# Antibody substitutions against a Rhodothermus BON domain protein

The antibody Fv covered a helical face of a BON domain-containing protein from Rhodothermus, along with neighbouring loops. This surface mixed acidic side chains with threonines, leucines and an arginine.

Target sequence: MTLGHSPSPSHTASDHALALRLARVLEQIPACAIHVYVVEGHVTLCGRVASEDVLTQLLERVRTTPGVRSVKSSVHVLSTTPPISPLGI

Starting design: VH: EVQLVESGGGLVQPGGSLRLSCAASGFTLSNHHMHWVRQAPGKGLEWVARINPSNGDSRYADSVKGRFTISADTSKNTAYLQMNSLRAEDTAVYYCARALGTTPKSRRLLLYWGQGTLVTVSS VL: DIQMTQSPSSLSASVGDRVTITCRASQDLLDNNFNLLAWYQQKPGKAPKLLIYWADNLLSGVPSRFSGSGSGTDFTLTISSLQPEDFATYYCQQGYSDLPTFGQGTKVEIK

Here is the predicted structure of the unmutated complex.
């Protein structure tokens, strides 16, 4: 089935404008690598950050950006705690 | 690797006083609100107090207001709970906790918790 | 003060069951697109652990079988397939007012 049809240009343009606003928000946050995907104001974030504090700051800033209707996060927090080996007893 | 370690709990007579400490590591205390939450044996969680260590601004639950004082020493990265005029109903495990973040959207939600310290008020 | 009422107070369930816990606030907890509501898990003898904040945001490292939903005054914690390590007491907590309050807790026990 071909989807295509006639997507609304204003929907696509609105998502592009939102993605640009979010890109500028992300530049202000010390993050390792964050990718943003926007569909109809629904935002998905992927990547990694150094701490839970950075992640909370990121999510709060993204949720308050005009045009954001929802946020889904697959962002991972980097751990600095060495793994504990069960066999290293 | 944020850690909070409570100390100073013990057995005390009614009307007595006790000072709890919450030693913090892995973050700078002055940047985050600190909270005390208690849990009586077999009961639920009860919020007690919080402080903004940067300016000393404090709030208390009505059940402890006037008897307890929360404080912070940023040079020692430690928060305190001074408990005066203790009553049997103050018997609980006392936890310190650090806020999730620094804004009104996050400073009253609790991310990191210590292991707790037991206070027993009994004759 | 904002009252937080959980239901049920306790439940018995088997490994693999879907578990649903509800929390009702006496006031609207929505603040500019943020529901100021958290869920905590507590095992006997241990400190509580944050699972979910802003009603539906899963803390990093928390298993994806946990989810939160709801807005305003009515909130739900769901465990889609209960695991042995999930037997614990769960608390909701509002962070809307300057006097945070907790629900009375919901104990999830092995059937």
């Amino acid at each position: 089935m071909t989807l295509g049809h006639s997507p609304s240009p204003s929907h696509t343009a609105s998502d592009h404008a939102l993605a640009l606003r979010l890109a500028r928000v992300l530049e202000q946050i010390p993050a390792c690598a964050i990718h943003v995907y926007v569909v109809e104001g629904h935002v998905t974030l992927c990547g990694r950050v150094a701490s839970e504090d950075v992640l909370t700051q990121l999510l709060e800033r993204v949720r308050t950006t005009p045009g954001v209707r929802s946020v889904k996060s697959s962002v991972h927090v980097l751990s600095t705690t060495p793994p504990i080996s069960p066999l290293g007893i | 690797e944020v850690q909070l370690v409570e100390s100073g709990g013990g057995l005390v007579q009614p009307g007595g006083s006790l000072r709890l400490s919450c030693a913090a590591s892995g973050f700078t205390l002055s940047n985050h609100h600190m909270h005390w939450v208690r849990q009586a044996p077999g009961k639920g969680l009860e919020w007690v107090a919080r402080i903004n260590p940067s300016n000393g601004d404090s709030r208390y639950a009505d059940s402890v207001k006037g008897r307890f004082t929360i404080s912070a020493d940023t040079s020692k990265n430690t928060a305190y709970l001074q408990m005066n005029s203790l009553r049997a109903e103050d018997t609980a495990v006392y936890y310190c906790a650090r806020a999730l973040g620094t804004t009104p959207k996050s400073r009253r939600l609790l991310l990191y918790w210590g292991q707790g310290t037991l206070v027993t008020v009994s004759s | 003060d904002i009252q937080m009422t959980q239901s049920p107070s306790s439940l018995s369930a088997s490994v693999g069951d879907r578990v649903t816990i509800t929390c009702r606030a006496s006031q609207d907890l929505l603040d500019n697109n943020f529901n100021l509501l958290a869920w905590y898990q507590q095992k006997p003898g241990k400190a509580p652990k944050l699972l979910i904040y802003w009603a539906d945001n899963l803390l990093s490292g928390v298993p994806s079988r946990f989810s939160g939903s709801g807005s305003g005054t009515d909130f739900t914690l769901t465990i889609s397939s209960l695991q042995p390590e999930d037997f614990a007491t769960y608390y909701c907590q509002q962070g809307y007012s300057d006097l945070p309050t907790f629900g009375q807790g919901t104990k999830v026990e092995i059937k």

All structures and binding effects came from evaluating computer-modelled interfaces, and none was measured. Numbering is sequential along each chain. HC and LC mark the binder's heavy and light chains, and unprefixed residues are the target's. Each mutant was compared with the reference, the best design up to that point.

## LC W to R at position 54

Changing LC W54 to R greatly underperformed the starting design in silico. This CDR-L2 tryptophan had lain against T56, L59, E60 and R63, and the mutant could not be placed reliably. A flexible, charged chain probably could not replace the broad ring.

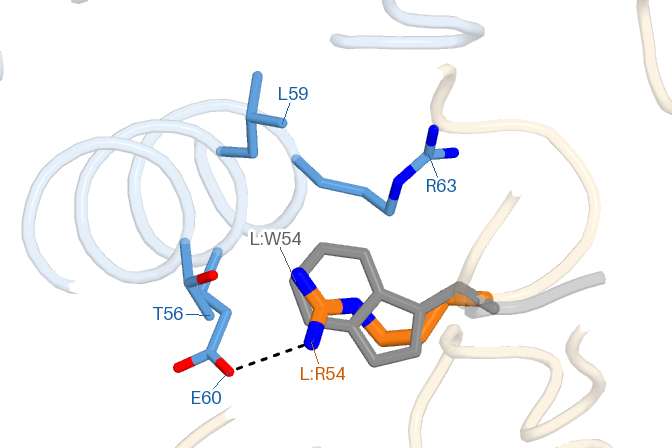
LC W to R at position 54 beside T56, L59, E60 and R63, with the old side chain gray, the new orange and target residues blue. Throughout, dashed lines are the polar contacts of just the one model drawn; the text follows the consensus of the predictions, so the two can differ.

## HC R to Q at position 98, LC F to A at position 34

Together, HC Q98 and LC A34 underperformed by a wide margin in silico, leaving the binding mode uncertain. HC R98 in CDR-H3 had formed a salt bridge with D53, while LC F34 in CDR-L1 had contacted E60, R63 and T64. Losing either charge or bulk could have been responsible.

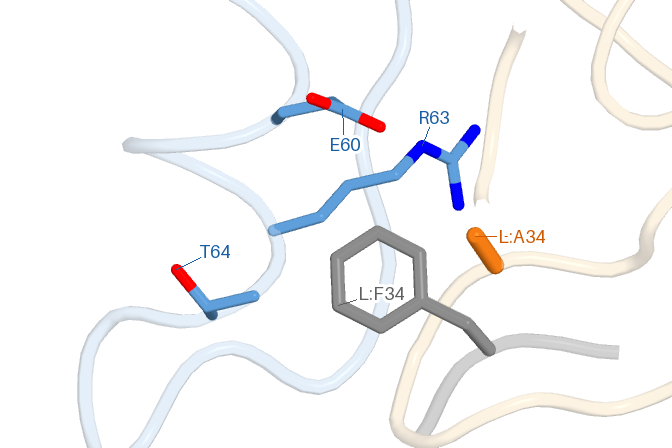
LC F to A at position 34, with E60, R63 and T64.

## HC Y to Q at position 112

Glutamine in place of HC Y112 severely underperformed in silico and gave no dependable model. The tyrosine had only grazed E52, so target contacts did not explain the loss. It may have supported CDR-H3 itself.

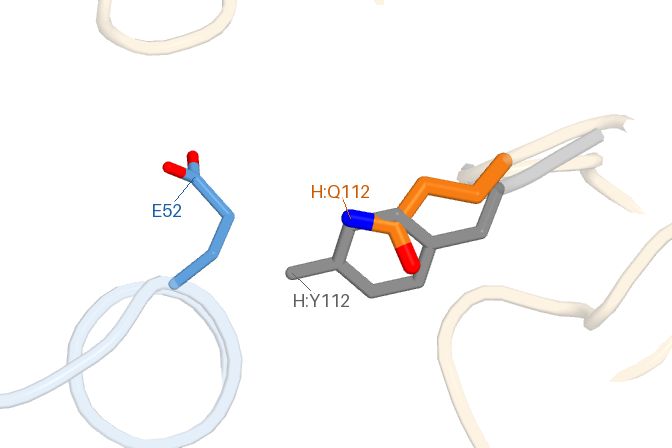
HC Y to Q at position 112 near E52, overlaid on the earlier pose.

## HC L to I at position 111

The HC I111 mutant outperformed the reference in silico and replaced it. Leucine in this CDR-H3 position had only brushed E52 and D53, whereas isoleucine rested against E52. Branching nearer the backbone apparently suited the glutamate's aliphatic stem.

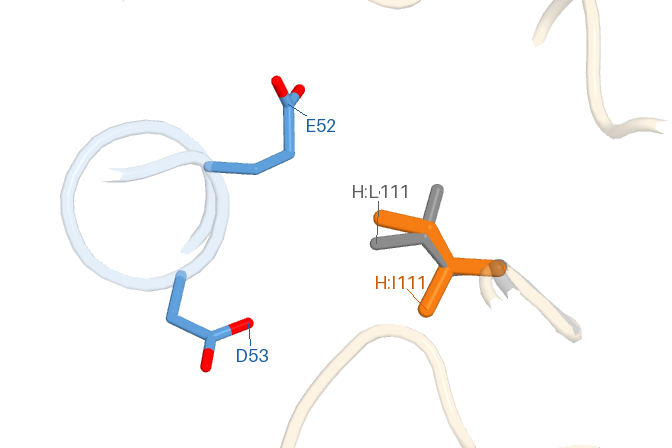
HC L to I at position 111, with E52 and D53.

## LC W to Y at position 54

Tyrosine at LC position 54 underperformed heavily in silico, with no trustworthy placement. The reference's tryptophan had covered L59, E60 and R63. Since both arginine and a smaller aromatic fared poorly, the indole's size and shape seemed important.

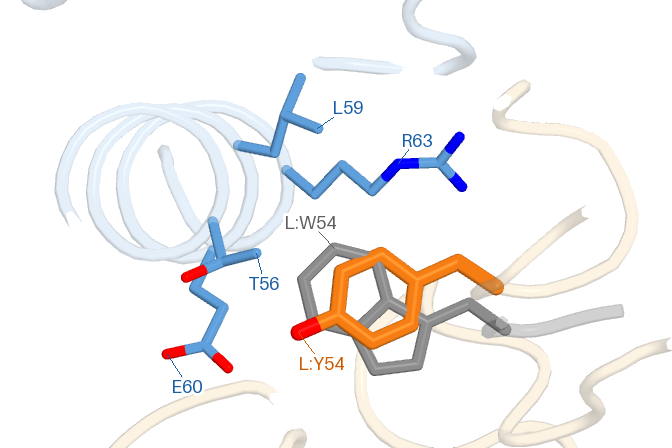
LC W to Y at position 54, with T56, L59, E60 and R63.

## HC R to M at position 98

With methionine replacing HC R98, the design greatly underperformed in silico and its orientation was unresolved. Methionine is long but neutral and cannot form the salt bridge to D53, suggesting that charge mattered here.

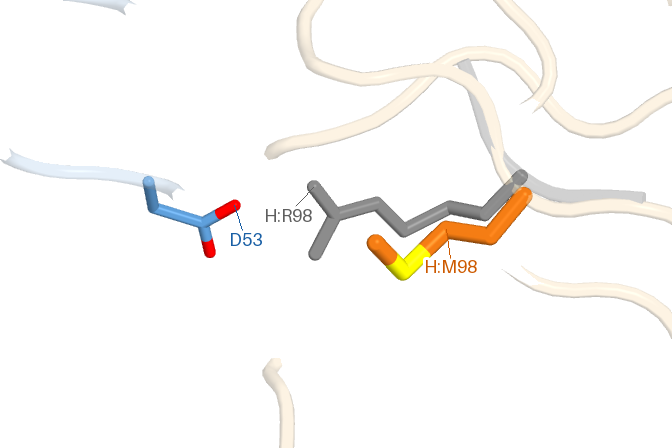
HC R to M at position 98 near D53, overlaid on the earlier pose.

## LC N to I at position 33

Substituting isoleucine for LC N33 underperformed sharply in silico, yielding no reliable complex. This CDR-L1 asparagine only skimmed R63 in the reference, too little to explain the result. A branched hydrophobe may have distorted the loop.

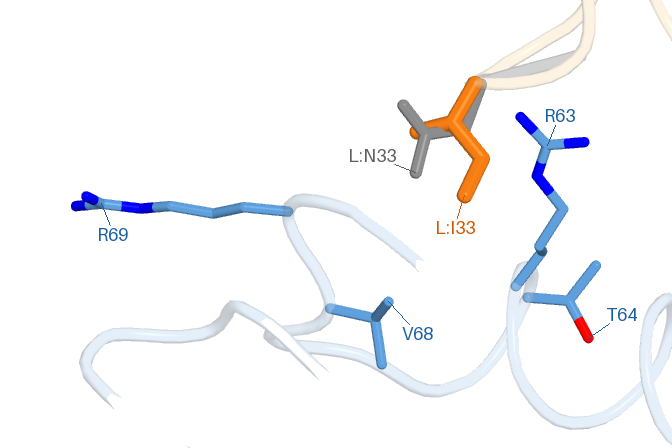
LC N to I at position 33 near R63, T64, V68 and R69, overlaid on the earlier pose.

## LC L to A at position 59

Trimming LC L59 to alanine underperformed in silico. The CDR-L2 leucine had leaned on E52, but alanine kept no consistent target contact and the binder sat differently. The longer side chain probably helped set its orientation.

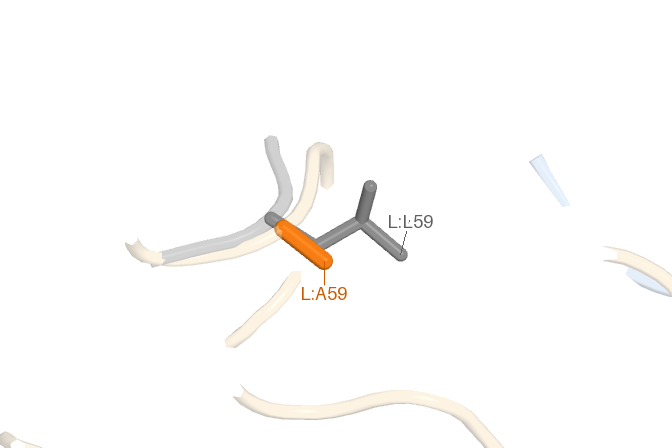
LC L to A at position 59, with the old binder overlaid on the new pose and no target residue close enough to draw.

## LC D to K at position 56

Reversing the charge of LC D56 with lysine badly underperformed in silico, and no convincing arrangement emerged. The CDR-L2 aspartate had formed a salt bridge with R63, which lysine would be expected to repel.

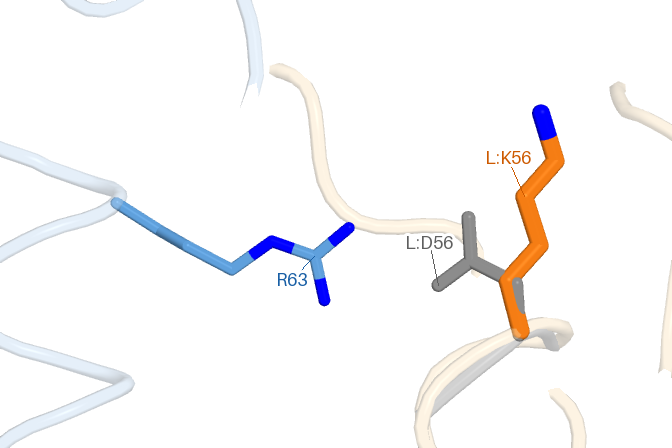
LC D to K at position 56 near R63, overlaid on the earlier pose.

## HC T to N at position 103, LC S to Y at position 60

The mutant carrying HC N103 and LC Y60 underperformed greatly in silico, without a credible pose. HC T103 in CDR-H3 had nestled against and hydrogen-bonded to E60, and LC S60 in CDR-L2 had hydrogen-bonded to E52. Larger replacements might have disrupted either contact.

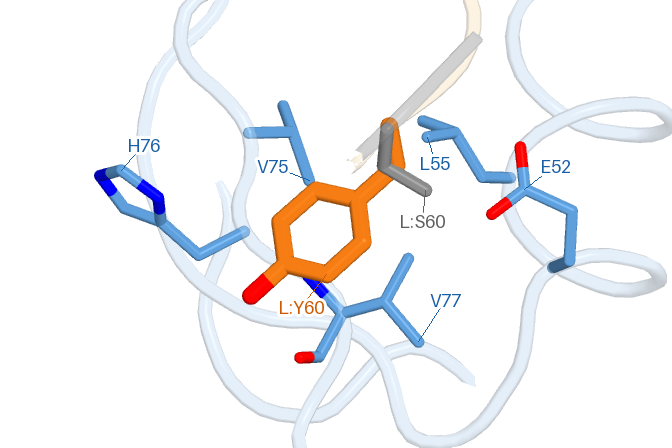
LC S to Y at position 60 near E52, L55, V75, H76 and V77, overlaid on the earlier pose.

## HC R to K at position 98

Lysine at HC position 98 underperformed in silico, though less severely than methionine had. It retained the salt bridge to D53. Positive charge thus seemed to preserve the interaction, while arginine's reach or forked hydrogen bonding may have fitted better.

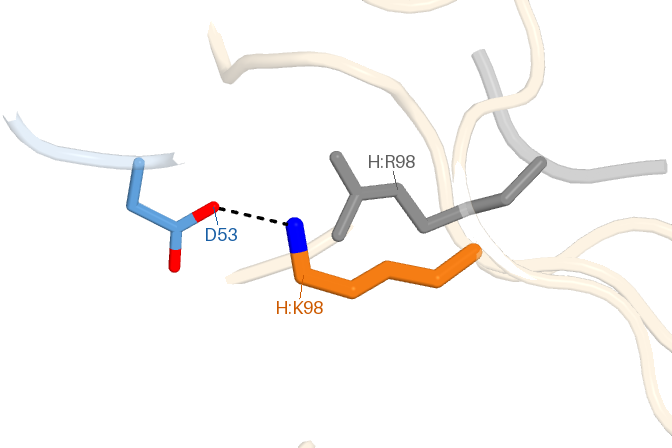
HC R to K at position 98, with D53.

## HC T to K at position 103, HC K to T at position 105

Exchanging HC T103 and HC K105 underperformed drastically in silico, leaving placement unclear. Both CDR-H3 residues had contacted E60, the threonine through a hydrogen bond. Net charge was unchanged, so side-chain positioning probably mattered, although the substitutions were not separated.

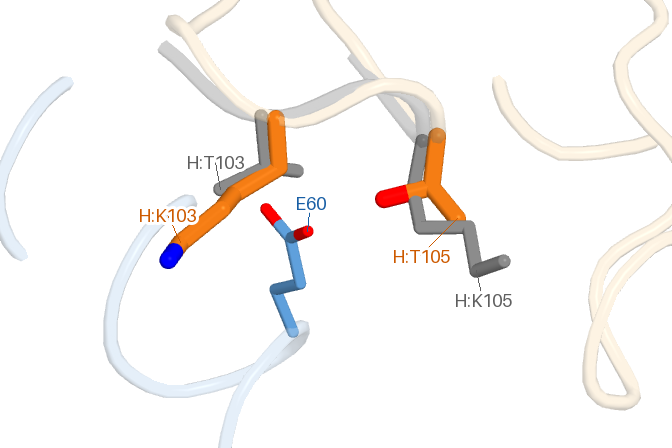
HC T to K at position 103 and K to T at position 105 near E60, overlaid on the earlier pose.

## LC F to L at position 34

Leucine replacing LC F34 outperformed in silico and was carried forward. It kept phenylalanine's contacts with R63 and T64 but not E60. Meanwhile, LC N57 gained a hydrogen bond to R63, and LC W54 stopped packing against that arginine. The smaller hydrophobe may have let R63 settle more favorably.

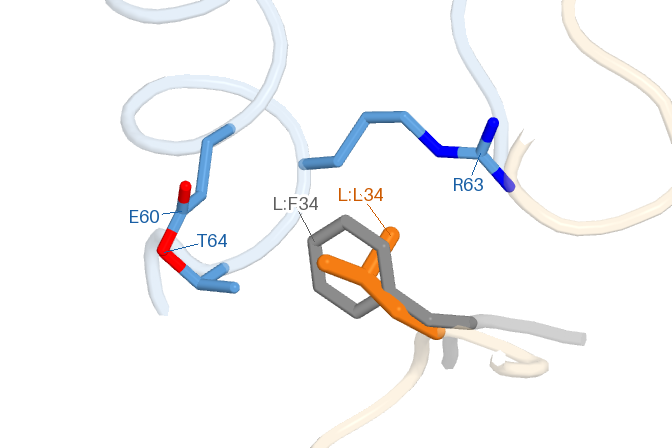
LC F to L at position 34, with E60, R63 and T64.

## HC K to R at position 105, LC Y to R at position 53

Arginines at HC position 105 and LC position 53 jointly outperformed in silico, becoming the reference. HC K105 had lain against E60 and T64, whereas HC R105 formed a salt bridge with E60. The framework residue LC Y53 had scarcely reached T56 and L59, whereas LC R53 formed a salt bridge with E52 and a hydrogen bond to T56.

Elsewhere, LC N33 gained hydrogen bonds through its backbone to R63 and to the backbone of V68, LC L34 reached E60, and LC N57 lost its bond to R63. Charge complementarity plausibly helped, but neither arginine was tested alone.

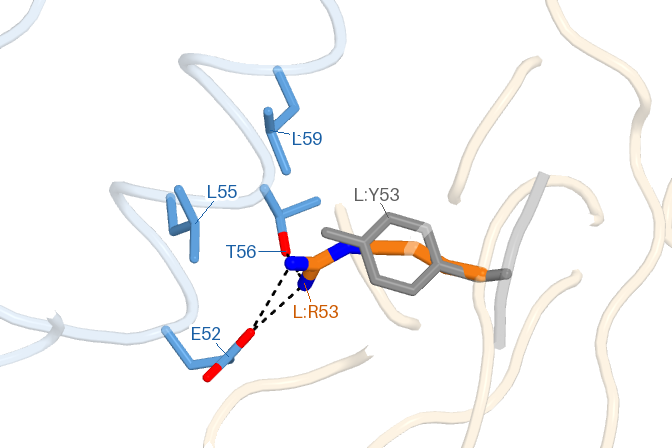
LC Y to R at position 53, with E52, L55, T56 and L59.

## HC L to F at position 100, LC N to E at position 33

Combining HC F100 with LC E33 strongly underperformed in silico and produced no dependable pose. HC L100 in CDR-H3 had rested on T56, while LC N33 had hydrogen-bonded to the backbones of R63 and V68. Either crowding by phenylalanine or loss of the amide could have contributed.

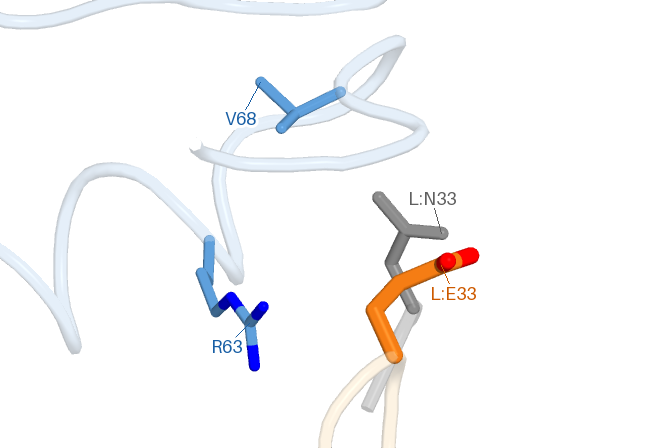
LC N to E at position 33, with R63 and V68.

## LC N to V at position 33, LC L to D at position 59

LC V33 paired with LC D59 underperformed by far in silico, with the complex unresolved. Valine lacked the amide of LC N33 for bonding near R63 and V68. Aspartate put negative charge where LC L59 had lightly touched E52. Either might have been harmful.

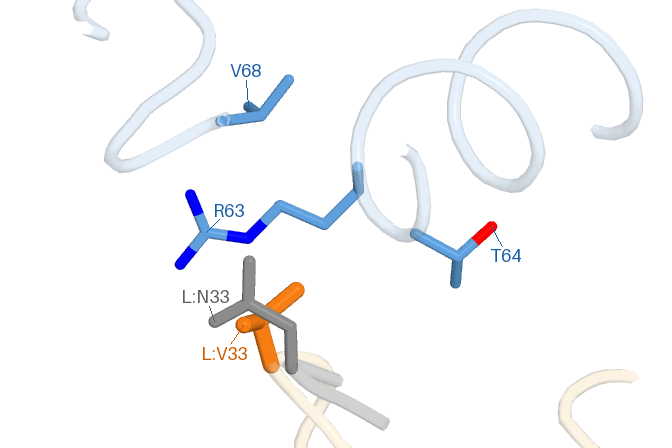
LC N to V at position 33 near R63, T64 and V68, overlaid on the earlier pose.

## What the predictions favored

The best design combined HC I111, HC R105, LC L34 and LC R53. It far outperformed the start in silico, with a confidently modelled interface.

Final design: VH: EVQLVESGGGLVQPGGSLRLSCAASGFTLSNHHMHWVRQAPGKGLEWVARINPSNGDSRYADSVKGRFTISADTSKNTAYLQMNSLRAEDTAVYYCARALGTTPRSRRLLIYWGQGTLVTVSS VL: DIQMTQSPSSLSASVGDRVTITCRASQDLLDNNLNLLAWYQQKPGKAPKLLIRWADNLLSGVPSRFSGSGSGTDFTLTISSLQPEDFATYYCQQGYSDLPTFGQGTKVEIK

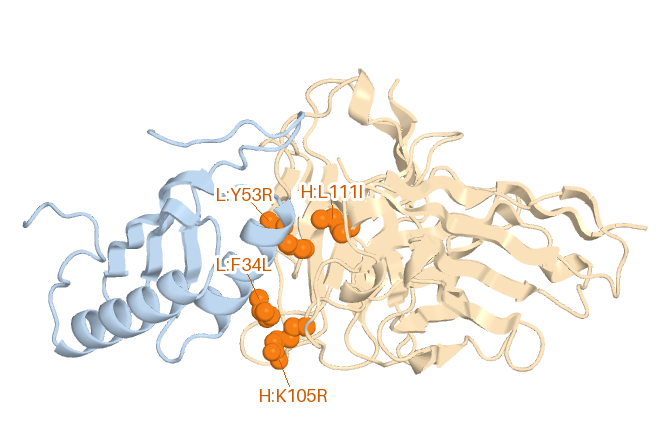
The final complex, with the target pale blue, the binder pale orange and substituted side chains as orange spheres.

The predictions favored arginines facing the acidic residues: HC R98 at D53 and, as a pair, HC R105 at E60 and LC R53 at E52. They favored tryptophan at LC position 54 over T56, L59 and E60, with aliphatic packing from HC I111 on E52 and LC L34 near R63 and T64. LC N33 supplied an amide for the backbone at R63 and V68. HC L100 on T56 and the small hydroxyl residues HC T103 and LC S60 also persisted, though they were changed only in paired substitutions.

The models disfavored replacing HC R98, LC W54 or LC N33, shortening LC L59, and placing positive charge at LC position 56 near R63. They also favored keeping HC Y112, despite its minimal contact with the target.